Mutating a minibinder against an SRPBCC domain

The target is a ligand-binding SRPBCC domain-containing protein.

Target sequence: MKVYKIETVQHVNATVEECWDFFSSPKNLQTITLDNMSFEIQDFDNKRMYPGQIISYTLKPLLGIKINWMTIITVSKENQYFVDEQRFGPYALWHHKHFFEPTATGTKMIDVVHYALPLGYLGRIMNSLIVKNKLKTIFDYRYNKIEELFNSKA

Starting binder: EEEIEEIVEEVMEEFEEAKDEDENFEEDFFDDAMRFAQLFILFGDDGDEDFRLLARLLAVLVARFAKKQ

Predicted structure:
């Protein structure tokens, strides 16, 4: 029931079209978003991102237990924004908006995540003790990776 | 320890209230417990006391609902 929000803003030295071409590929998005996790794409139709697309993953955590994840692309408007949601997975809610806004020198990327954890009060305790900080680490890593790919060689 | 027991009682009170209002609560609880355990696996660090506390809380909750089956 409690919904948390993560919001990040990042400027990149690339056009909106270049950003869209890169980030609308599920394989590219997986590489940048989940690079510090052992996610493997299990099944997708090898097409550019579109509304209704299903992408299935497996995660192989430290304990060797496989976790199945299913993402659905709910909204996609070319060169402007898209939304991916966890259709099946460990979160009670995972909703991730990706916005791309042109600027005089490149693109302003805005990411807004809404998430919720299972088991009500116990889930809120887990967020406070573990999940909030781990997600911050994941998004900080993603931020730095994008800096390396788009901004470090200018 | 006493803070842990207080947290467990608060969580159990919340679940008992939800159980009384939702006929399907037991089925939803086990699905949610599985999701919760998957988050442990995803973010797990077994050297962290907070992680161990949450694992104990989950184990107690699952055991109590399993006894009612």
């Amino acid at each position: 029931m409690k919904v948390y929000k993560i919001e990040t803003v990042q400027h990149v030295n690339a056009t909106v079209e270049e950003c869209w071409d890169f980030f609308s590929s599920p394989k590219n998005l997986q590489t940048i978003t989940l690079d510090n996790m052992s996610f493997e794409i299990q099944d997708f139709d090898n097409k550019r991102m579109y509304p209704g697309q299903i992408i299935s993953y497996t995660l192989k955590p430290l304990l060797g237990i496989k976790i199945n994840w299913m993402t659905i692309i709910t909204v996609s408007k070319e060169n402007q924004y898209f939304v991916d949601e966890q259709r099946f997975g460990p979160y009670a809610l995972w909703h991730h908006k990706h916005f791309f806004e042109p600027t005089a020198t490149g693109t302003k990327m805005i990411d807004v995540v809404h998430y919720a954890l299972p088991l009500g009060y116990l889930g809120r305790i887990m967020n406070s003790l573990i999940v909030k900080n781990k997600l911050k680490t994941i998004f900080d890593y993603r931020y730095n990776k994008i800096e390396e790919l788009f901004n470090s060689k200018a | 320890e006493e803070e842990i027991e207080e947290i467990v009682e608060e969580v159990m009170e919340e679940f008992e209230e939800a159980k009384d209002e939702d006929e399907n609560f037991e089925e939803d609880f086990f699905d949610d417990a599985m999701r919760f355990a998957q988050l442990f696996i995803l973010f797990g660090d077994d050297g962290d006391e907070d992680f161990r506390l949450l694992a104990r809380l989950l184990a107690v909750l699952v055991a109590r609902f399993a006894k009612k089956q």

All structures here, and every gain, loss or lack of change in binding, are computed rather than measured.

Design 1. With E14N and Q38N in the starting binder, computed binding goes down. E14, in helix 1, packs against target Y121, hydrogen-bonds to its backbone and forms a salt bridge with target R124, while Q38 in helix 2 only grazes the target. Asparagine is shorter than either and uncharged, so it may fall short of these partners, but the mutant cannot be placed reliably.

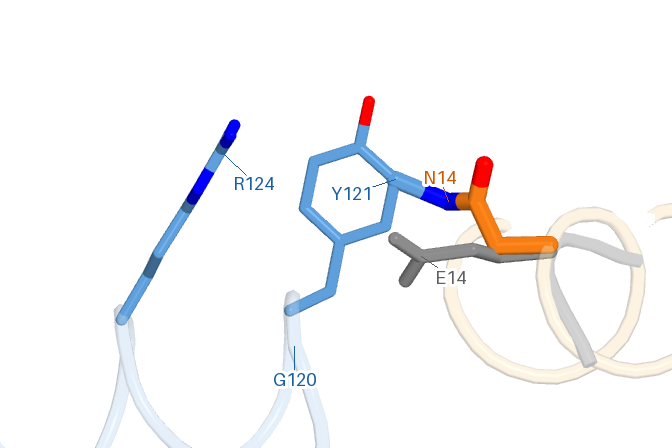
E14N near target G120, Y121 and R124, with the old side chain in gray, the new one in orange and target residues in blue. Each close-up shows one of several predicted models, with close polar atoms joined by dashes; the text counts only contacts that most of the models share.

Design 2. D50L and L61F, both in helix 3, are expected to hurt. In the starting binder, D50 rests on target L129 and L61 brushes target L122. Greasier or larger side chains look plausible beside these leucines, yet no dependable complex emerges, and the cause is unclear.

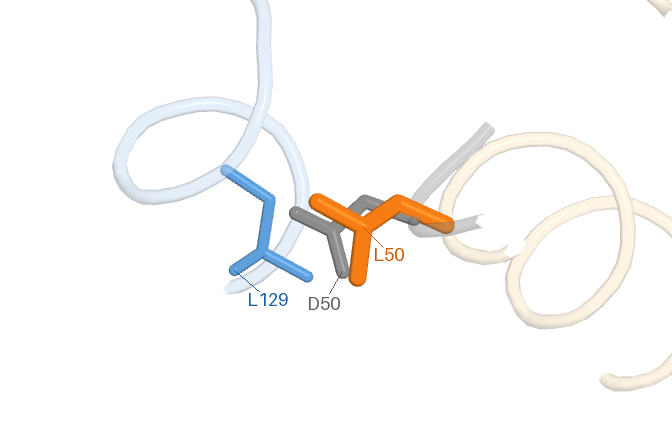
D50L beside target L129.

Design 3. Combining F36W, L39F and I41L in helix 2 lowers computed binding. F36 sits among target P118, L119, L122, G123 and M126, L39 meets target P90, Y91, P118 and M126, and I41 meets target I65 and I67. Larger rings may crowd this patch, though the new binding mode is too uncertain to tell. The starting binder remains the best design so far.

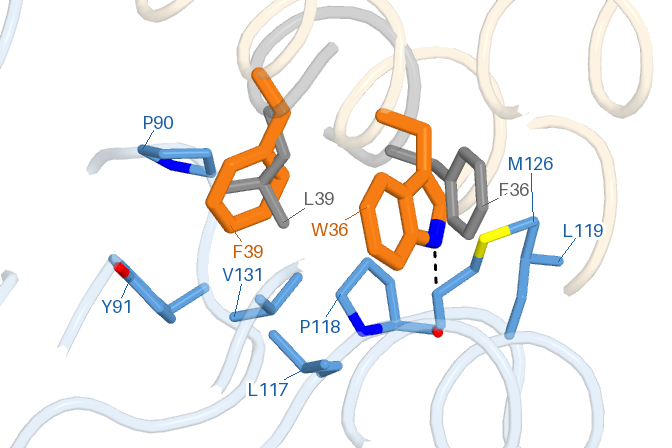
F36W and L39F with target P90, Y91, P118, L119 and M126.

Design 4. F40L, F43Y and L54V send computed binding sharply up, making this the best design so far. Y43 keeps the old ring's packing on target V131, K134 and I138, gives up target L135, and both packs against and hydrogen-bonds to target Y91. L40 lightly touches target M126 and I130, where F40 had no lasting contact. V54 keeps those two partners but loses target I125 and L129. Elsewhere, binder R35 gains hydrogen bonds to the backbone of target G89 and Y91, and binder E14 loses its salt bridge. Smaller residues at 40 and 54 may let the helices settle better, but the three effects are not separated.

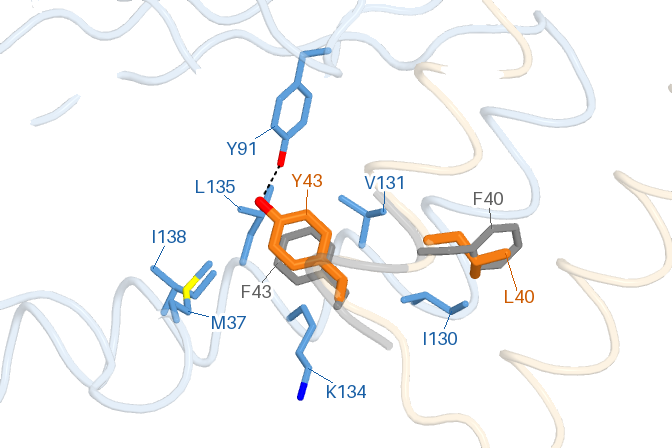
F43Y and F40L among target M37, Y91, I130, V131, K134, L135 and I138.

Design 5. E10I leaves computed binding about level and is not kept. In helix 1, isoleucine packs on target Y121, which the glutamate only skims in the best design so far. The added nonpolar contact seems to bring little.

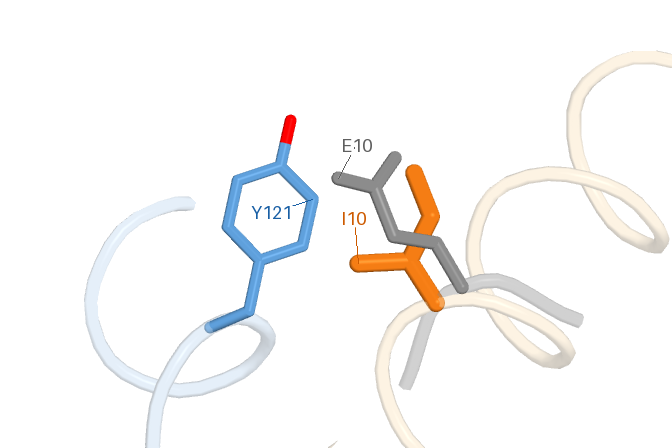
E10I beside target Y121.

Design 6. V11I with L39A is expected to hurt badly, and both are dropped. V11 lies against target Y121, and L39 against target P90, Y91 and M126. Alanine would plausibly leave a gap in that hydrophobic cluster, but there is no trustworthy model of the complex, and the bulkier I11 could also contribute.

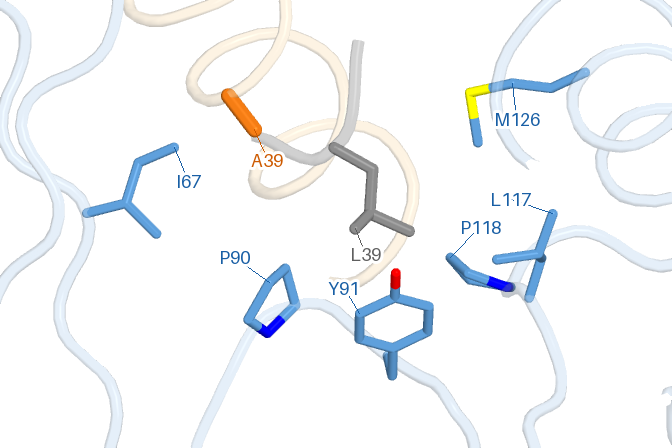
L39A, overlaid on the earlier pose, with target P90, Y91, P118 and M126.

Design 7. Computed binding holds steady with F15Y and I41A, so neither is adopted. Y15 packs on target L119 as the phenylalanine does. A41 gives up the isoleucine's packing on target I65, only brushing it and target P61. Binder E14 regains its salt bridge to target R124. Position 41 appears to tolerate a small side chain, unless gains elsewhere mask a cost.

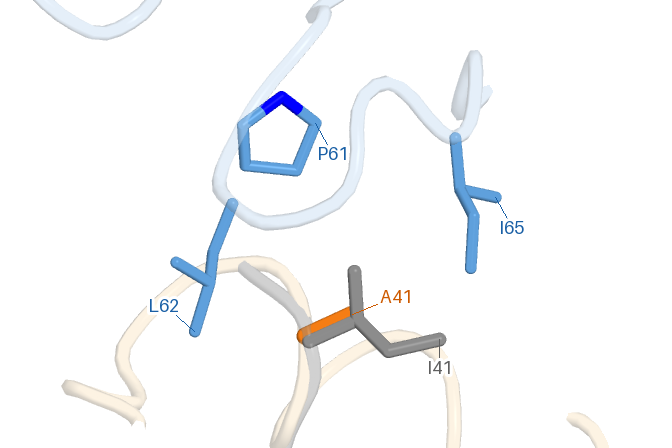
I41A near target P61, L62 and I65.

Design 8. F29I, R35K and L39F bring a steep fall in computed binding and are discarded. Before mutation, F29 packs on target L119, R35 hydrogen-bonds to the backbone of target G89 and Y91, and L39 fits against target P90, Y91 and M126. Lysine lacks arginine's broad set of donors, and phenylalanine may be too big at 39, as in design 3. With the pose unresolved, both remain guesses.

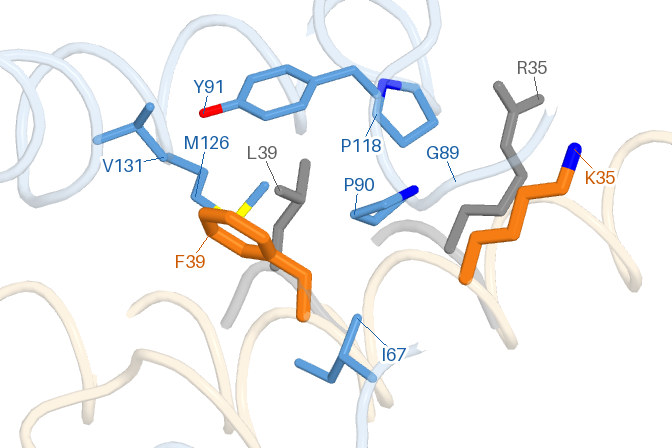
R35K and L39F, overlaid on the earlier pose, near target G89, P90, Y91, P118 and M126.

Design 9. D32N and L53F are expected to help, and this becomes the best design so far. N32 in helix 2 keeps the aspartate's contacts with target P118 and L119, without putting a charge against them. F53 in helix 3 packs on target L129, which leucine hardly reaches. Either could account for the gain. Binder E14 also recovers its salt bridge, and binder L39 and L40 pack on target P118 and M126, respectively.

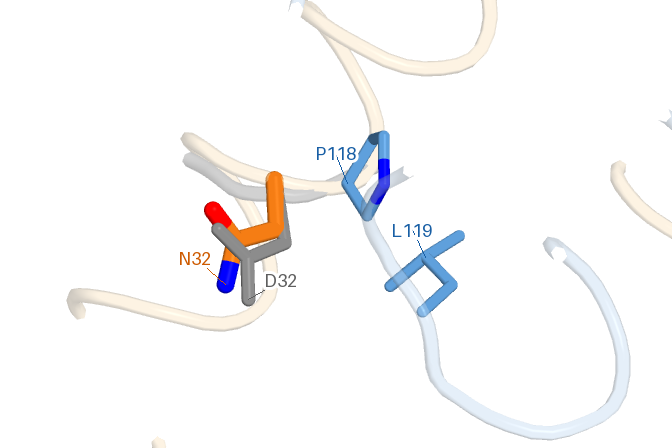
D32N beside target P118 and L119.

Design 10. With F36H, D50N and L61N, computed binding goes far down, and the set is rejected. H36 retains the phenylalanine's partners except target G123, but places a polar ring among target P118, L119, L122 and M126, a likely penalty. N50 stays on target L129 and adds a hydrogen bond to its backbone, while N61, like the leucine, is marginal. Binder E14 loses its salt bridge.

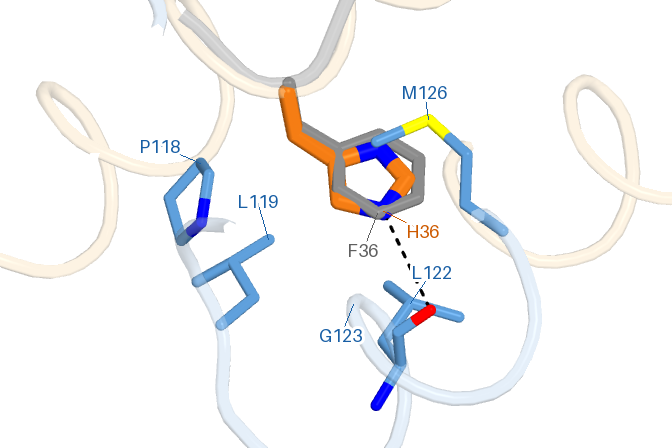
F36H among target P118, L119, L122, G123 and M126.

Design 11. I7M alone is expected to hurt and is not kept. I7, in helix 1, lightly touches target Y121 and I125, whereas methionine makes no persistent contact. The salt bridge from binder E14 to target R124 also disappears, so isoleucine may help position this helix.

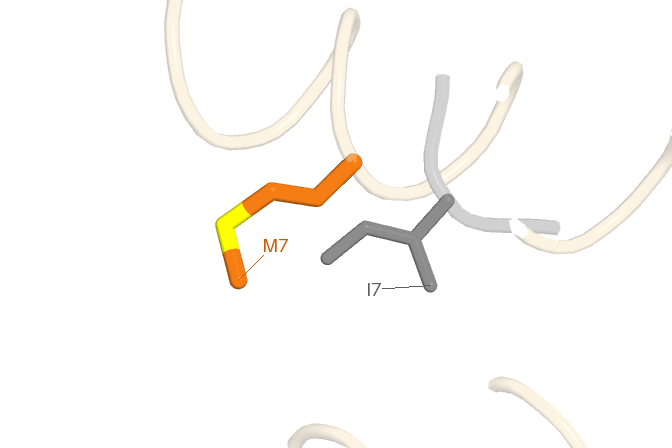
I7M, with the old binder overlaid on the new pose and no target residue near enough to draw.

Design 12. Pairing I7M with E10I takes computed binding down, so design 9 remains the best design so far. M7 now packs on target I125, and I10 packs on target Y121 as E10 does, but the E14 salt bridge is again absent. Since I7M is unfavorable alone, it is the likelier cause, apparently even when it reaches the target.

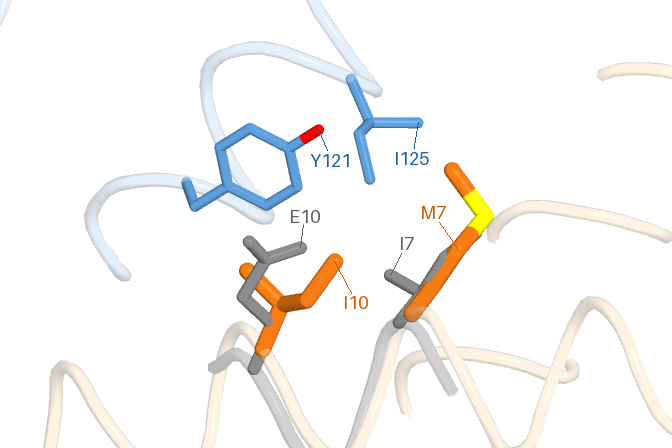
I7M and E10I with target Y121 and I125.

Design 13. Computed binding goes up with E1D and E26V, giving a new best design so far. Neither position, one at the binder's N-terminus and the other in helix 2, has a stable contact with the target before or after. The contacts do not explain the gain.

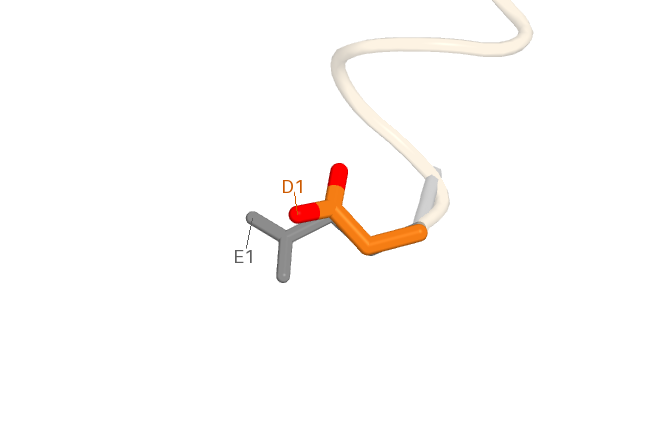
E1D, with no target residue near enough to draw.

Design 14. E10L, N32I and A33G are expected to hurt a great deal and are set aside. L10 loses the glutamate's contact with target Y121, I32 still packs on target P118 and L119, and G33, like alanine, just skirts target L119. Binder R35 loses its hydrogen bonds to the target backbone, and binder E14 its salt bridge. Glycine and isoleucine side by side may unsettle helix 2, though no single mutation can be blamed.

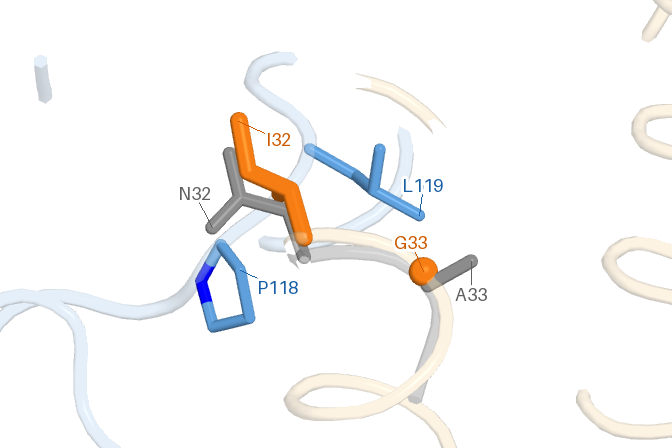
N32I and A33G beside target P118 and L119.

Design 15. L58R and L61V cause a large drop in computed binding and are not carried forward. In helix 3, L58 packs on target L122, and L61 grazes target L119 and L122. A charged arginine would probably suit this greasy surface poorly, but the mutant's placement is too doubtful to confirm that.

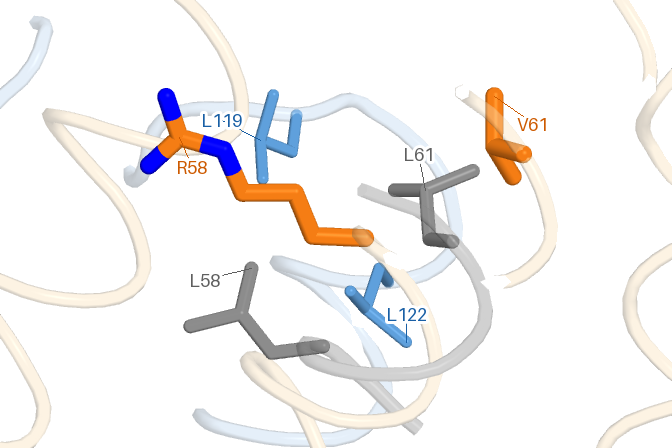
L58R and L61V, overlaid on the earlier pose, with target L119 and L122.

Design 16. Computed binding goes down with A33Q and L57E, and both are dropped. Q33 remains at the fringe of target L119. L57 in helix 3 packs on target L122 and I125, while glutamate keeps only L122. Lost packing and a charge beside leucine are plausible reasons.

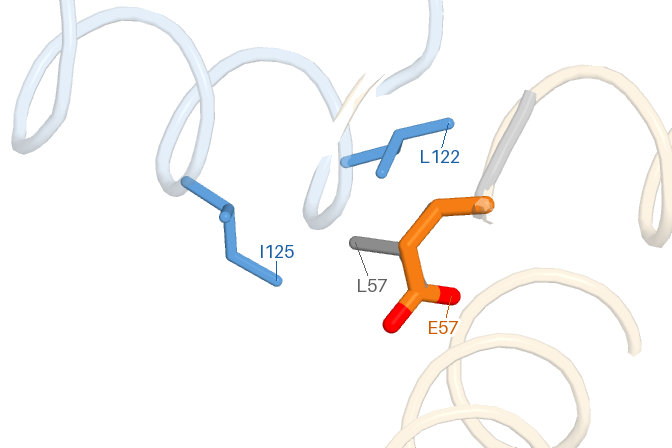
L57E near target L122 and I125.

Design 17. F15L is expected to help and joins the best design so far. F15 in helix 1 packs on target L119, but leucine has no steady target contact. Contacts alone cannot account for this, although a smaller side chain might let neighboring residues fit better.

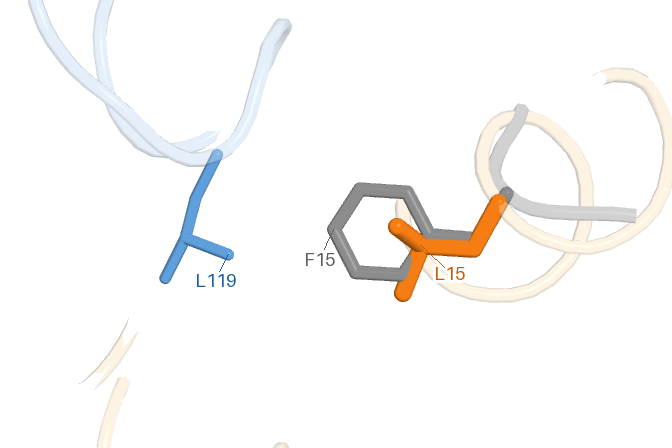
F15L near target L119.

Design 18. Y43F makes no real difference to computed binding, so tyrosine stays. Phenylalanine loses the hydrogen bond to target Y91 and the contact with target M37, keeps packing on target Y91, V131, K134 and I138, and adds target L135. The hydroxyl thus seems dispensable, suggesting that the gain in design 4 owes more to F40L, L54V or both.

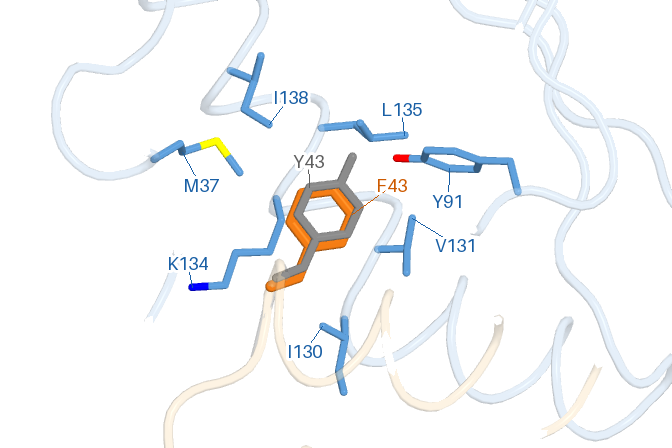
Y43F among target M37, Y91, V131, K134, L135 and I138.

Design 17 is the best overall, with a confidently modelled interface and computed binding far above the start. It carries E1D, F15L, E26V, D32N, F40L, F43Y, L53F and L54V.

Final binder: DEEIEEIVEEVMEELEEAKDEDENFVEDFFDNAMRFAQLLILYGDDGDEDFRFVARLLAVLVARFAKKQ

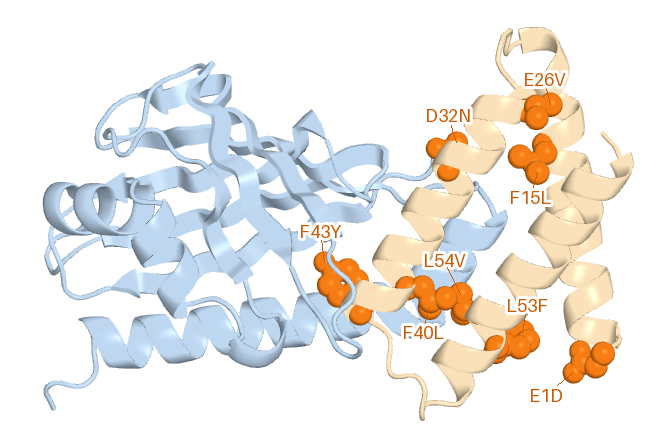
The whole final complex, with the target in pale blue, the binder in pale orange and side chains that differ from the start as orange spheres.

The predictions favor a largely hydrophobic face covering the target from P118 to I130, along with P90 and Y91. In binder helix 2, they favor phenylalanine at 36, leucine at 39 and 40, either tyrosine or phenylalanine at 43, and L42 against target M37, L59, P61 and I67. In helix 3, they favor F53 on target L129, a compact V54 on target M126 and I130, and leucines at 57 and 58 on target L122.

Around this core, the preferred binder has I7, V11 and E14 against target Y121, the smaller leucine at 15, a neutral N32 by target P118 and L119, and R35 by target P90. The salt bridge from binder E14 to target R124 is often missing in poorer designs, but does not decide the outcome alone.

The predictions argue against methionine at binder position 7. Less firmly, since these mutations come only in groups, they argue against histidine or tryptophan at 36, alanine or phenylalanine at 39, glycine at 33, and charges at 57 or 58. Fit appears to matter more than simply adding contacts.